The target is an XRE family transcriptional regulator from Actinomycetes.

Target sequence: MDTVAAPKRAWLKAYRDAVSLPVTTLVAELRDLLGARLVAYLGSVKETRAVRQWADGSREPSAATVTRLRDAYQIAVLLAAQEPRGVVQAWFQGMNPELDDVSPARLLREGPREDAGRRVSAAARSFAATGQ

Starting minibinder sequence: MKFSKEFLKLEKYVNKIIRYVLKSKENRKELFYVLIKQVRKLSKEAGLSDEETNELIKMVEEAGE

Predicted complex (target, then binder):
Amino acid sequence: MDTVAAPKRAWLKAYRDAVSLPVTTLVAELRDLLGARLVAYLGSVKETRAVRQWADGSREPSAATVTRLRDAYQIAVLLAAQEPRGVVQAWFQGMNPELDDVSPARLLREGPREDAGRRVSAAARSFAATGQ
Amino acid sequence: MKFSKEFLKLEKYVNKIIRYVLKSKENRKELFYVLIKQVRKLSKEAGLSDEETNELIKMVEEAGE
Repeated sequence: MDTVAAPKRAWLKAYRDAVSLPVTTLVAELRDLLGARLVAYLGSVKETRAVRQWADGSREPSAATVTRLRDAYQIAVLLAAQEPRGVVQAWFQGMNPELDDVSPARLLREGPREDAGRRVSAAARSFAATGQ
Repeated sequence: MKFSKEFLKLEKYVNKIIRYVLKSKENRKELFYVLIKQVRKLSKEAGLSDEETNELIKMVEEAGE
């Protein structure tokens, strides 16, 4: 009942926003979806103060960090269209058999740049499809 | 009760994930929910019977109590 066009349209919107939002808005919205601690982890910083500073513009993340956070944003918005935020957060943190038993968050943070986003996105689509 | 080799392999894997989930301090309930969805997918891909699949699900549910 909820599956016809909504996931496809949500994915397209998430993609457009991920590539076009200002970094400050991107980080603020990602923090609302994933919590500051998970965003800090994805951004390779120890303290959530850095996440607040990225969101309010007083601190600029590196280009590599921005790319990683844009990938995470697209994936998080896709999943949040179908699952509560707590489940989305758990999905990012848990071991994933499609990702060789590493978590999606770890793969995005530490995986090969050209592969991590693609692999985590595919796993997210697989997870979204399984709930039927 | 005669479970397939595919079941025994997945049982070991699911127990491994359960141990990792039990170490988590955050979102543990949601992690078990995610694991159940992964078990359903893995069981279907491995061709497990309904009885075998239900046994794996039961194992995860009991770990989450």

Nothing here was measured in a lab: all structures and outcomes are computed predictions.

## Variant 1: Lys41Ile and Glu45Lys

Together, the binder replacements Lys41Ile and Glu45Lys are predicted to improve binding. Both sit in helix 2, where Lys41 forms a salt bridge with the target's Glu98 while Glu45 puts a like charge beside it. Lys45 now takes over the bridge, Ile41 trades a hydrogen bond to target Ser126 for packing against Ser126 and Thr130, and the binder's Arg40 also reaches Thr130. Relief of charge repulsion is a plausible reason, though neither replacement can be credited alone. Both enter the working design.

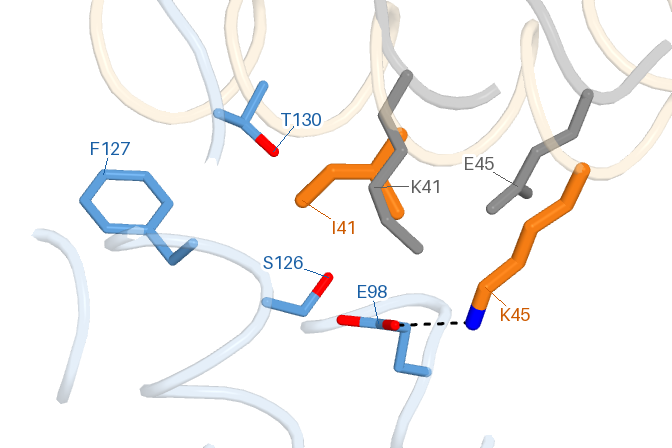
Lys41Ile and Glu45Lys, with old side chains in gray, new ones in orange, and target Glu98, Ser126, Phe127 and Thr130 in blue. Only one of the repeated predictions is pictured each time, with dashes for its possible hydrogen bonds; only those that persist from model to model count as bonds in the text.

## Variant 2: Ile17Ser

With Ile17Ser in helix 1, predicted binding is stronger. Isoleucine rests against the target's Met95, which serine only grazes. However, the binder's Tyr13 and Lys16 now pack against Met95, and Tyr13 leaves target Asp101 to hydrogen-bond with the Met95 backbone. This rearrangement may outweigh the losses, which include a hydrogen bond from binder Lys37 to target Thr130. Ser17 is carried forward.

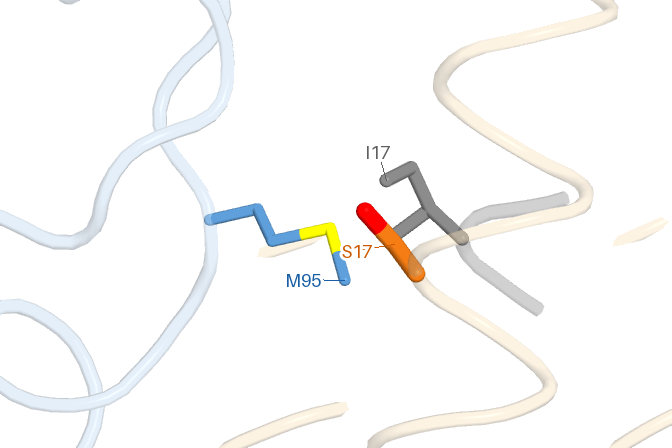
Ile17Ser beside the target's Met95.

## Variant 3: Glu26Tyr

Glu26Tyr comes out far behind the working design in the prediction. From its loop in the binder, Glu26 forms a salt bridge with the target's Arg37. Tyrosine is neutral and bulkier, and the variant cannot be placed reliably on the target. The lost charge pair is a likely cause, and Glu26 stays.

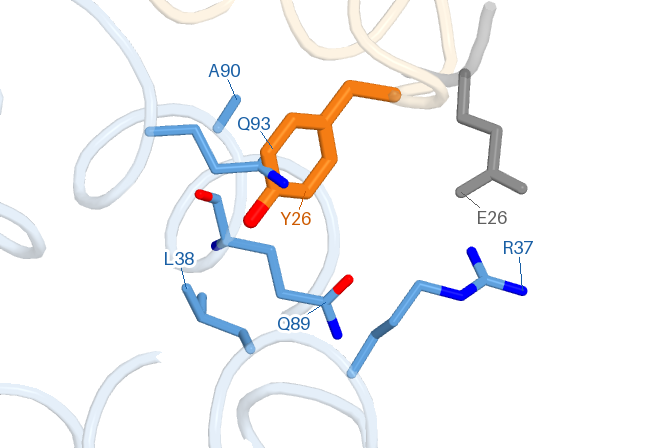
Glu26Tyr overlaid on the working design's pose, near target Arg37, Leu38 and Gln93.

## Variant 4: Gln38Glu

The helix 2 replacement Gln38Glu is predicted to impair binding. Glutamate keeps glutamine's contact with the target's Phe127 and even adds hydrogen bonds to Trp91 and Asn96. It also brings a negative charge close to target Glu98, which probably costs more than those bonds return. The working design keeps the neutral Gln38.

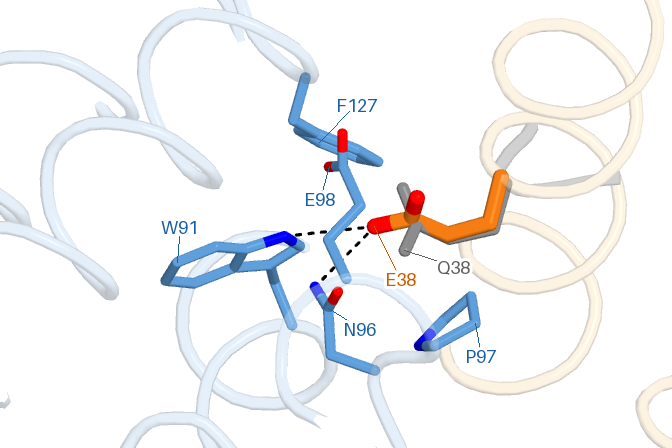
Gln38Glu among target Trp91, Asn96, Pro97, Glu98 and Phe127.

## Variant 5: Asp50Glu

Asp50Glu leaves predicted binding about the same. This position lies in the binder's helix 3, and neither side chain makes lasting contact with the target. A slightly longer acid away from the interface presumably has little to alter, and it is not adopted.

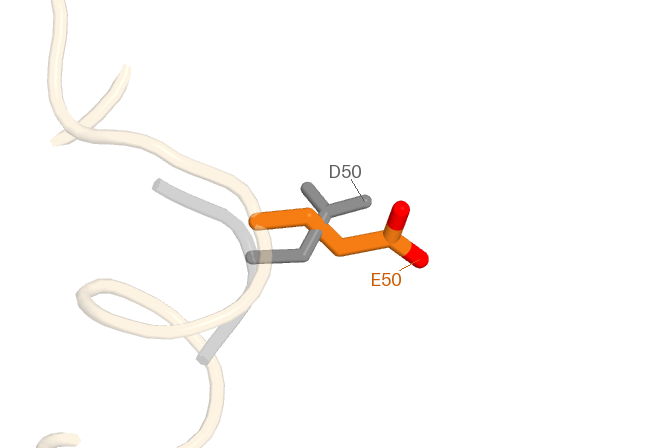
Asp50Glu, with no target residue near enough to draw.

## Variant 6: Lys37Arg

Predicted binding is much weaker with Lys37Arg. From helix 2, Lys37 forms a salt bridge with the target's Glu83, lies against Phe127 and donates a hydrogen bond to the Phe127 backbone. Arginine preserves the charge, yet no dependable binding arrangement emerges. Its broad, flat tip may be unable to satisfy both partners as lysine's compact amine does. Lys37 is retained.

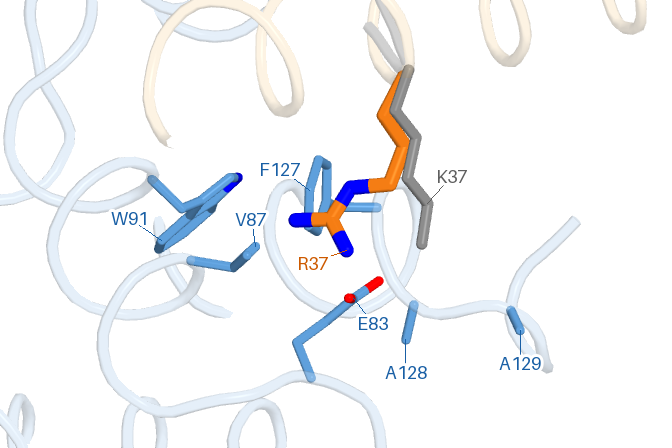
Lys37Arg superimposed on the working design's pose, with target Glu83, Val87, Trp91 and Phe127.

## Variant 7: Tyr20Asn and Lys37His

Pairing Tyr20Asn with Lys37His is predicted to be very harmful. In the working design, Tyr20 in helix 1 leans on the target's Gln93 and hydrogen-bonds to its backbone, while Lys37 links target Glu83 and Phe127. Both new side chains are shorter, and histidine is mostly uncharged, so those contacts may be out of reach. The variant's placement is too uncertain to confirm this, and the two effects cannot be separated. Neither replacement is kept.

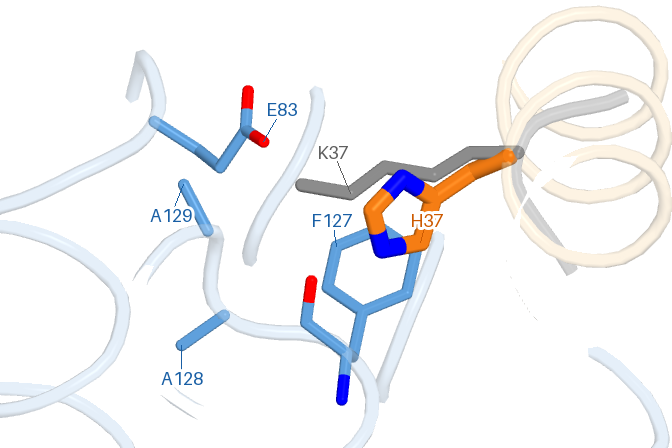
Lys37His laid onto the working design's pose, near target Glu83 and Phe127.

## Variant 8: Tyr33Asn and Ile41Gln

Tyr33Asn and Ile41Gln, both in helix 2, put the variant far behind in the prediction. Tyr33 hydrogen-bonds to the target's Glu83 and packs against Glu83 and Val87, whereas asparagine holds no stable contact. Gln41 touches target Thr130 in place of isoleucine's Phe127, and binder Leu31 gains a contact with target Gln93. Losing the ring, the hydrophobic isoleucine or both could explain the drop, and the pair is discarded.

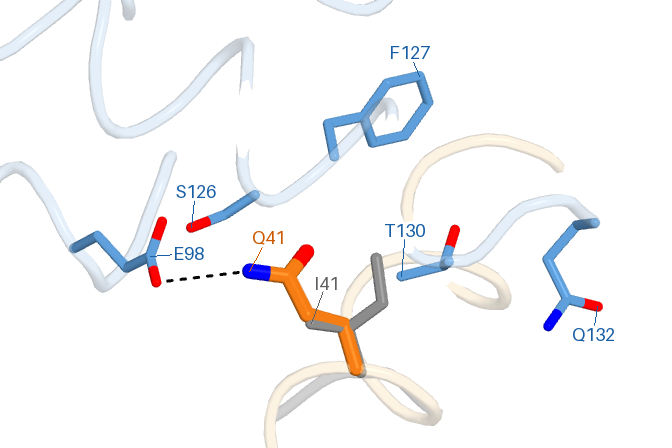
Ile41Gln with target Glu98, Ser126, Phe127, Thr130 and Gln132.

## Variant 9: Leu31Phe

Leu31Phe is predicted to impair binding severely. Either side chain at this helix 2 position meets the target's Ala90, but with phenylalanine the binder shifts. Its Tyr20 loses the hydrogen bond to target Gln93, and its Gln38 leaves target Phe127. The rigid ring seems too large to fit without moving the rest of the interface, so Leu31 stays.

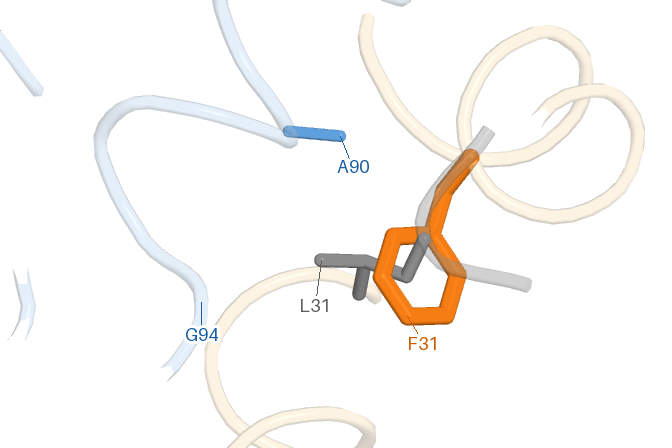
Leu31Phe next to the target's Ala90 and Gly94.

## Variant 10: Lys16Asn

Predicted binding weakens with Lys16Asn in helix 1. Asparagine still touches the target's Met95, but it cannot make lysine's salt bridge to Asp101. The hydrogen bond from binder Tyr20 to target Gln93 also disappears. A long, positive side chain appears useful here, and the working design keeps Lys16.

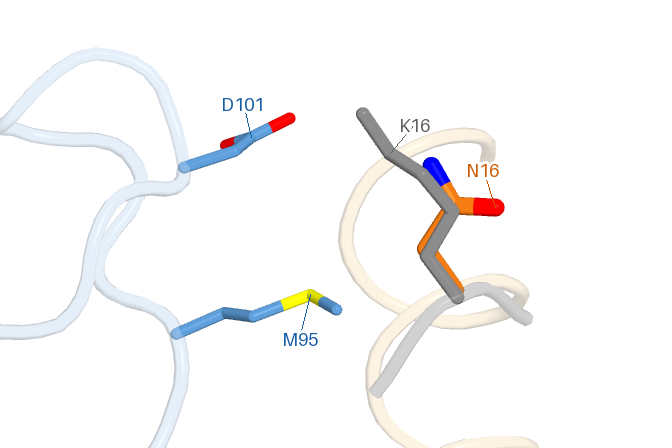
Lys16Asn with the target's Met95 and Asp101.

## Variant 11: Glu30Met

Glu30Met is predicted to do considerable harm. Methionine lies against the target's Gly86 and Val87 just as glutamate does, so the local contacts in helix 2 do not explain the result. The effect may be indirect: binder Tyr33 loses both its hydrogen bond and its packing with target Glu83, and binder Lys16 comes away from target Met95. Glu30 remains.

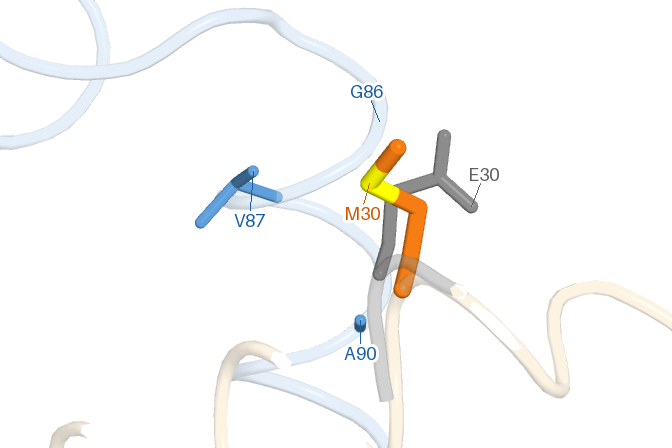
Glu30Met beside target Gly86, Val87 and Ala90.

## Variant 12: Lys45His

The variant carrying Lys45His comes out behind in the prediction. Lysine's salt bridge with the target's Glu98 is gone, and the shorter, largely neutral histidine finds no consistent partner. This suggests that the bridge has value of its own, beyond simply keeping an acid away from Glu98. Lys45 is kept.

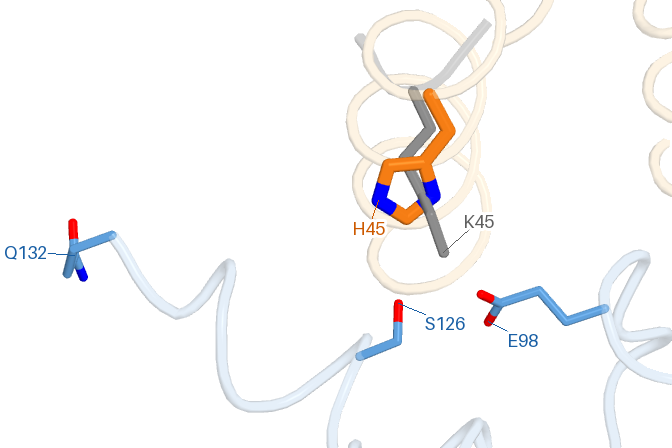
Lys45His near target Glu98, Ser126 and Gln132.

## Variant 13: Ile41Leu and Lys45Ala

Ile41Leu combined with Lys45Ala is predicted to be harmful. Position 41 stays hydrophobic, but its contact moves from the target's Phe127 to Ser126, while alanine gives up the salt bridge to target Glu98. The missing bridge fits the Lys45His result, although leucine may contribute too. The working design is unchanged.

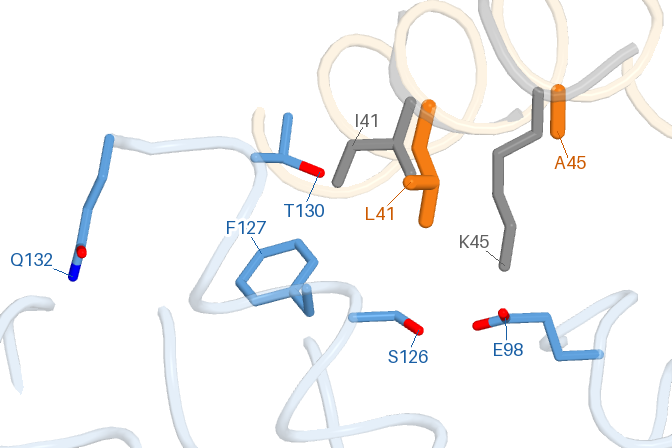
Ile41Leu and Lys45Ala with target Glu98, Ser126, Phe127 and Thr130.

## Variant 14: Val34Trp and Gln38Tyr

With Val34Trp and Gln38Tyr, predicted binding falls sharply. Val34 nestles against the target's Ala90, Trp91 and Phe127, and Gln38, one turn along helix 2, also touches Phe127. The variant has no well-defined position on the target. Two large rings may overcrowd this closely packed patch, though either could be responsible, and both are dropped.

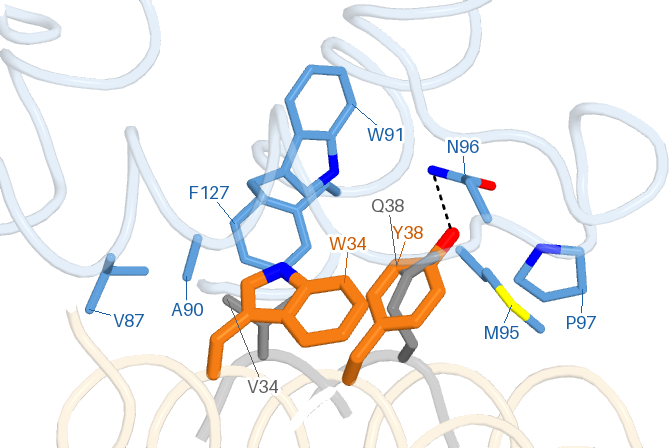
Val34Trp and Gln38Tyr among target Ala90, Trp91, Met95, Pro97 and Phe127.

## Variant 15: Ser17Arg

Ser17Arg comes out ahead in the prediction. Where serine hardly reaches the target's Met95, arginine packs against it and hydrogen-bonds to its backbone. The binder's Tyr13 and Lys16 release Met95, Tyr13 returns to target Asp101, and binder Lys37 regains its bond to the backbone of target Thr130. Arginine probably suits this spot because its long stem supplies packing while its polar tip adds a bond that isoleucine cannot make. Arg17 joins the working design.

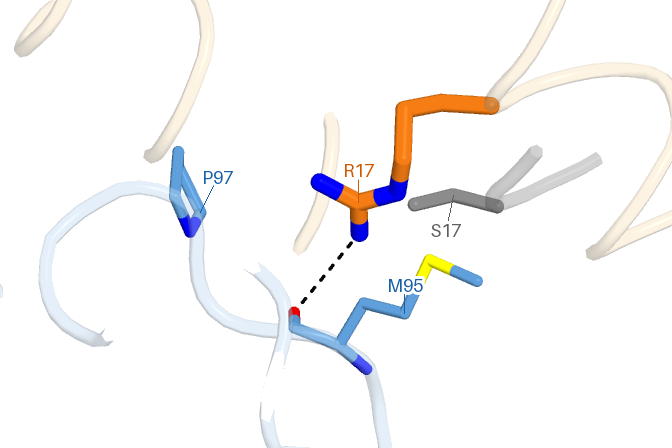
Ser17Arg beside the target's Met95 and Pro97.

## Variant 16: Val34Phe and Lys45Tyr

Val34Phe plus Lys45Tyr is predicted to weaken binding greatly. One puts a ring where valine fits against target Ala90, Trp91 and Phe127, and the other removes the charge that pairs with target Glu98. No trustworthy model of the complex results, so crowding and the lost bridge are only likely explanations. Neither replacement is carried forward.

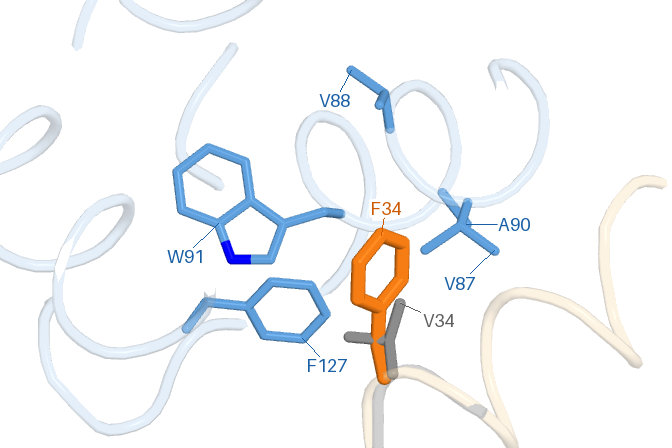
Val34Phe overlaid on the working design's pose, amid target Val87, Ala90, Trp91 and Phe127.

## Variant 17: Glu30Asn and Val34Ile

Glu30Asn with Val34Ile is predicted to be harmless, with no clear benefit. Ile34 keeps valine's contacts and adds the target's Val87, while Asn30 touches Val87 but no longer Gly86. Elsewhere, the binder's Glu26, Asn27 and Leu31 lose their respective contacts with target Arg37, Gln93 and Ala90. Gains and losses may roughly cancel, and the pair is not adopted.

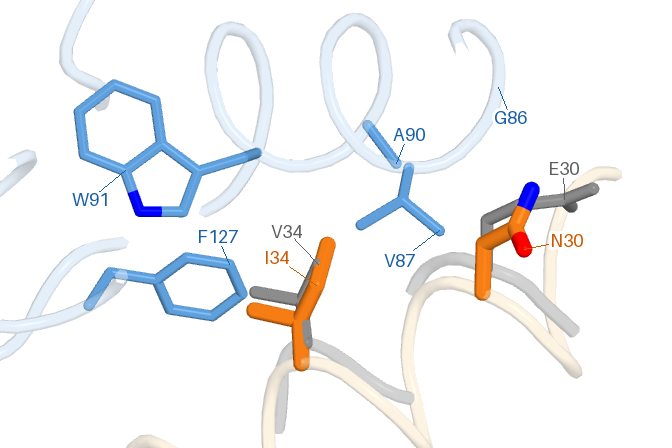
Glu30Asn and Val34Ile with target Gly86, Val87, Ala90, Trp91 and Phe127.

## Variant 18: Val34Ile

On its own, Val34Ile comes out about level with the working design in the prediction. Isoleucine again adds target Val87, while the binder's Glu26, Asn27 and Glu30 lose touch with target Arg37, Gln93 and Gly86. An extra methyl group seems to fit at the price of nearby contacts, and the similar result suggests that Glu30Asn matters little in the previous variant. Val34 stays.

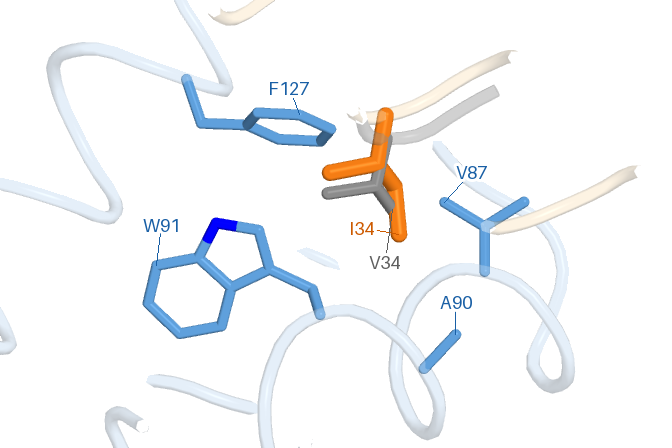
Val34Ile among target Val87, Ala90, Trp91 and Phe127.

## The final design

The best design overall is variant 15, which differs from the start by Ile17Arg, Lys41Ile and Glu45Lys. Its predicted binding is far stronger than the starting design's, and its interface is modelled with confidence.

Final sequence: MKFSKEFLKLEKYVNKRIRYVLKSKENRKELFYVLIKQVRILSKKAGLSDEETNELIKMVEEAGE

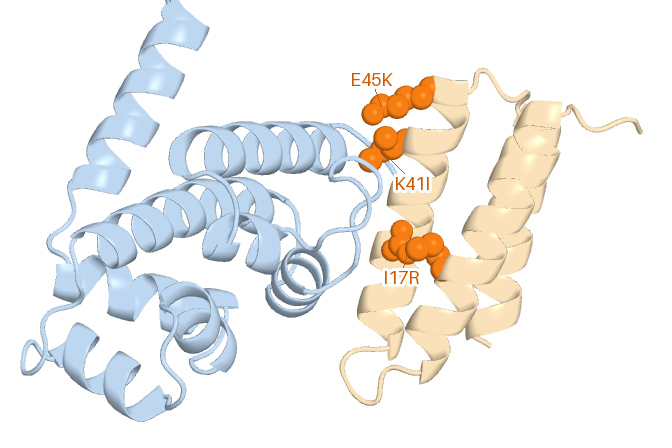
The whole final complex, with the target in pale blue, the binder in pale orange and the side chains that differ from the start as orange spheres.

## What this target wants from a binder

The predictions favor a helix 2 that lays modestly sized hydrophobic side chains on the target: leucine at binder position 31 against Ala90, and valine or isoleucine at 34 against Ala90, Trp91 and Phe127. The best design adds Tyr33 over target Glu83 and Val87, and Ile41 against target Ser126 and Thr130, though neither position was varied alone.

Around this core, they favor complementary charges, with binder Lys16, Glu26, Lys37 and Lys45 facing target Asp101, Arg37, Glu83 and Glu98, respectively. Position 37 appears to need lysine's shape as well as its charge. In helix 1, arginine is the best residue tried at 17, where it both packs against target Met95 and bonds to its backbone.

The predictions argue against acids near the target's Glu98, methionine at binder position 30, and neutral residues in place of the salt-bridging ones. They also disfavor an aromatic ring at binder position 31, and probably at 34, where rings were tried only alongside other replacements.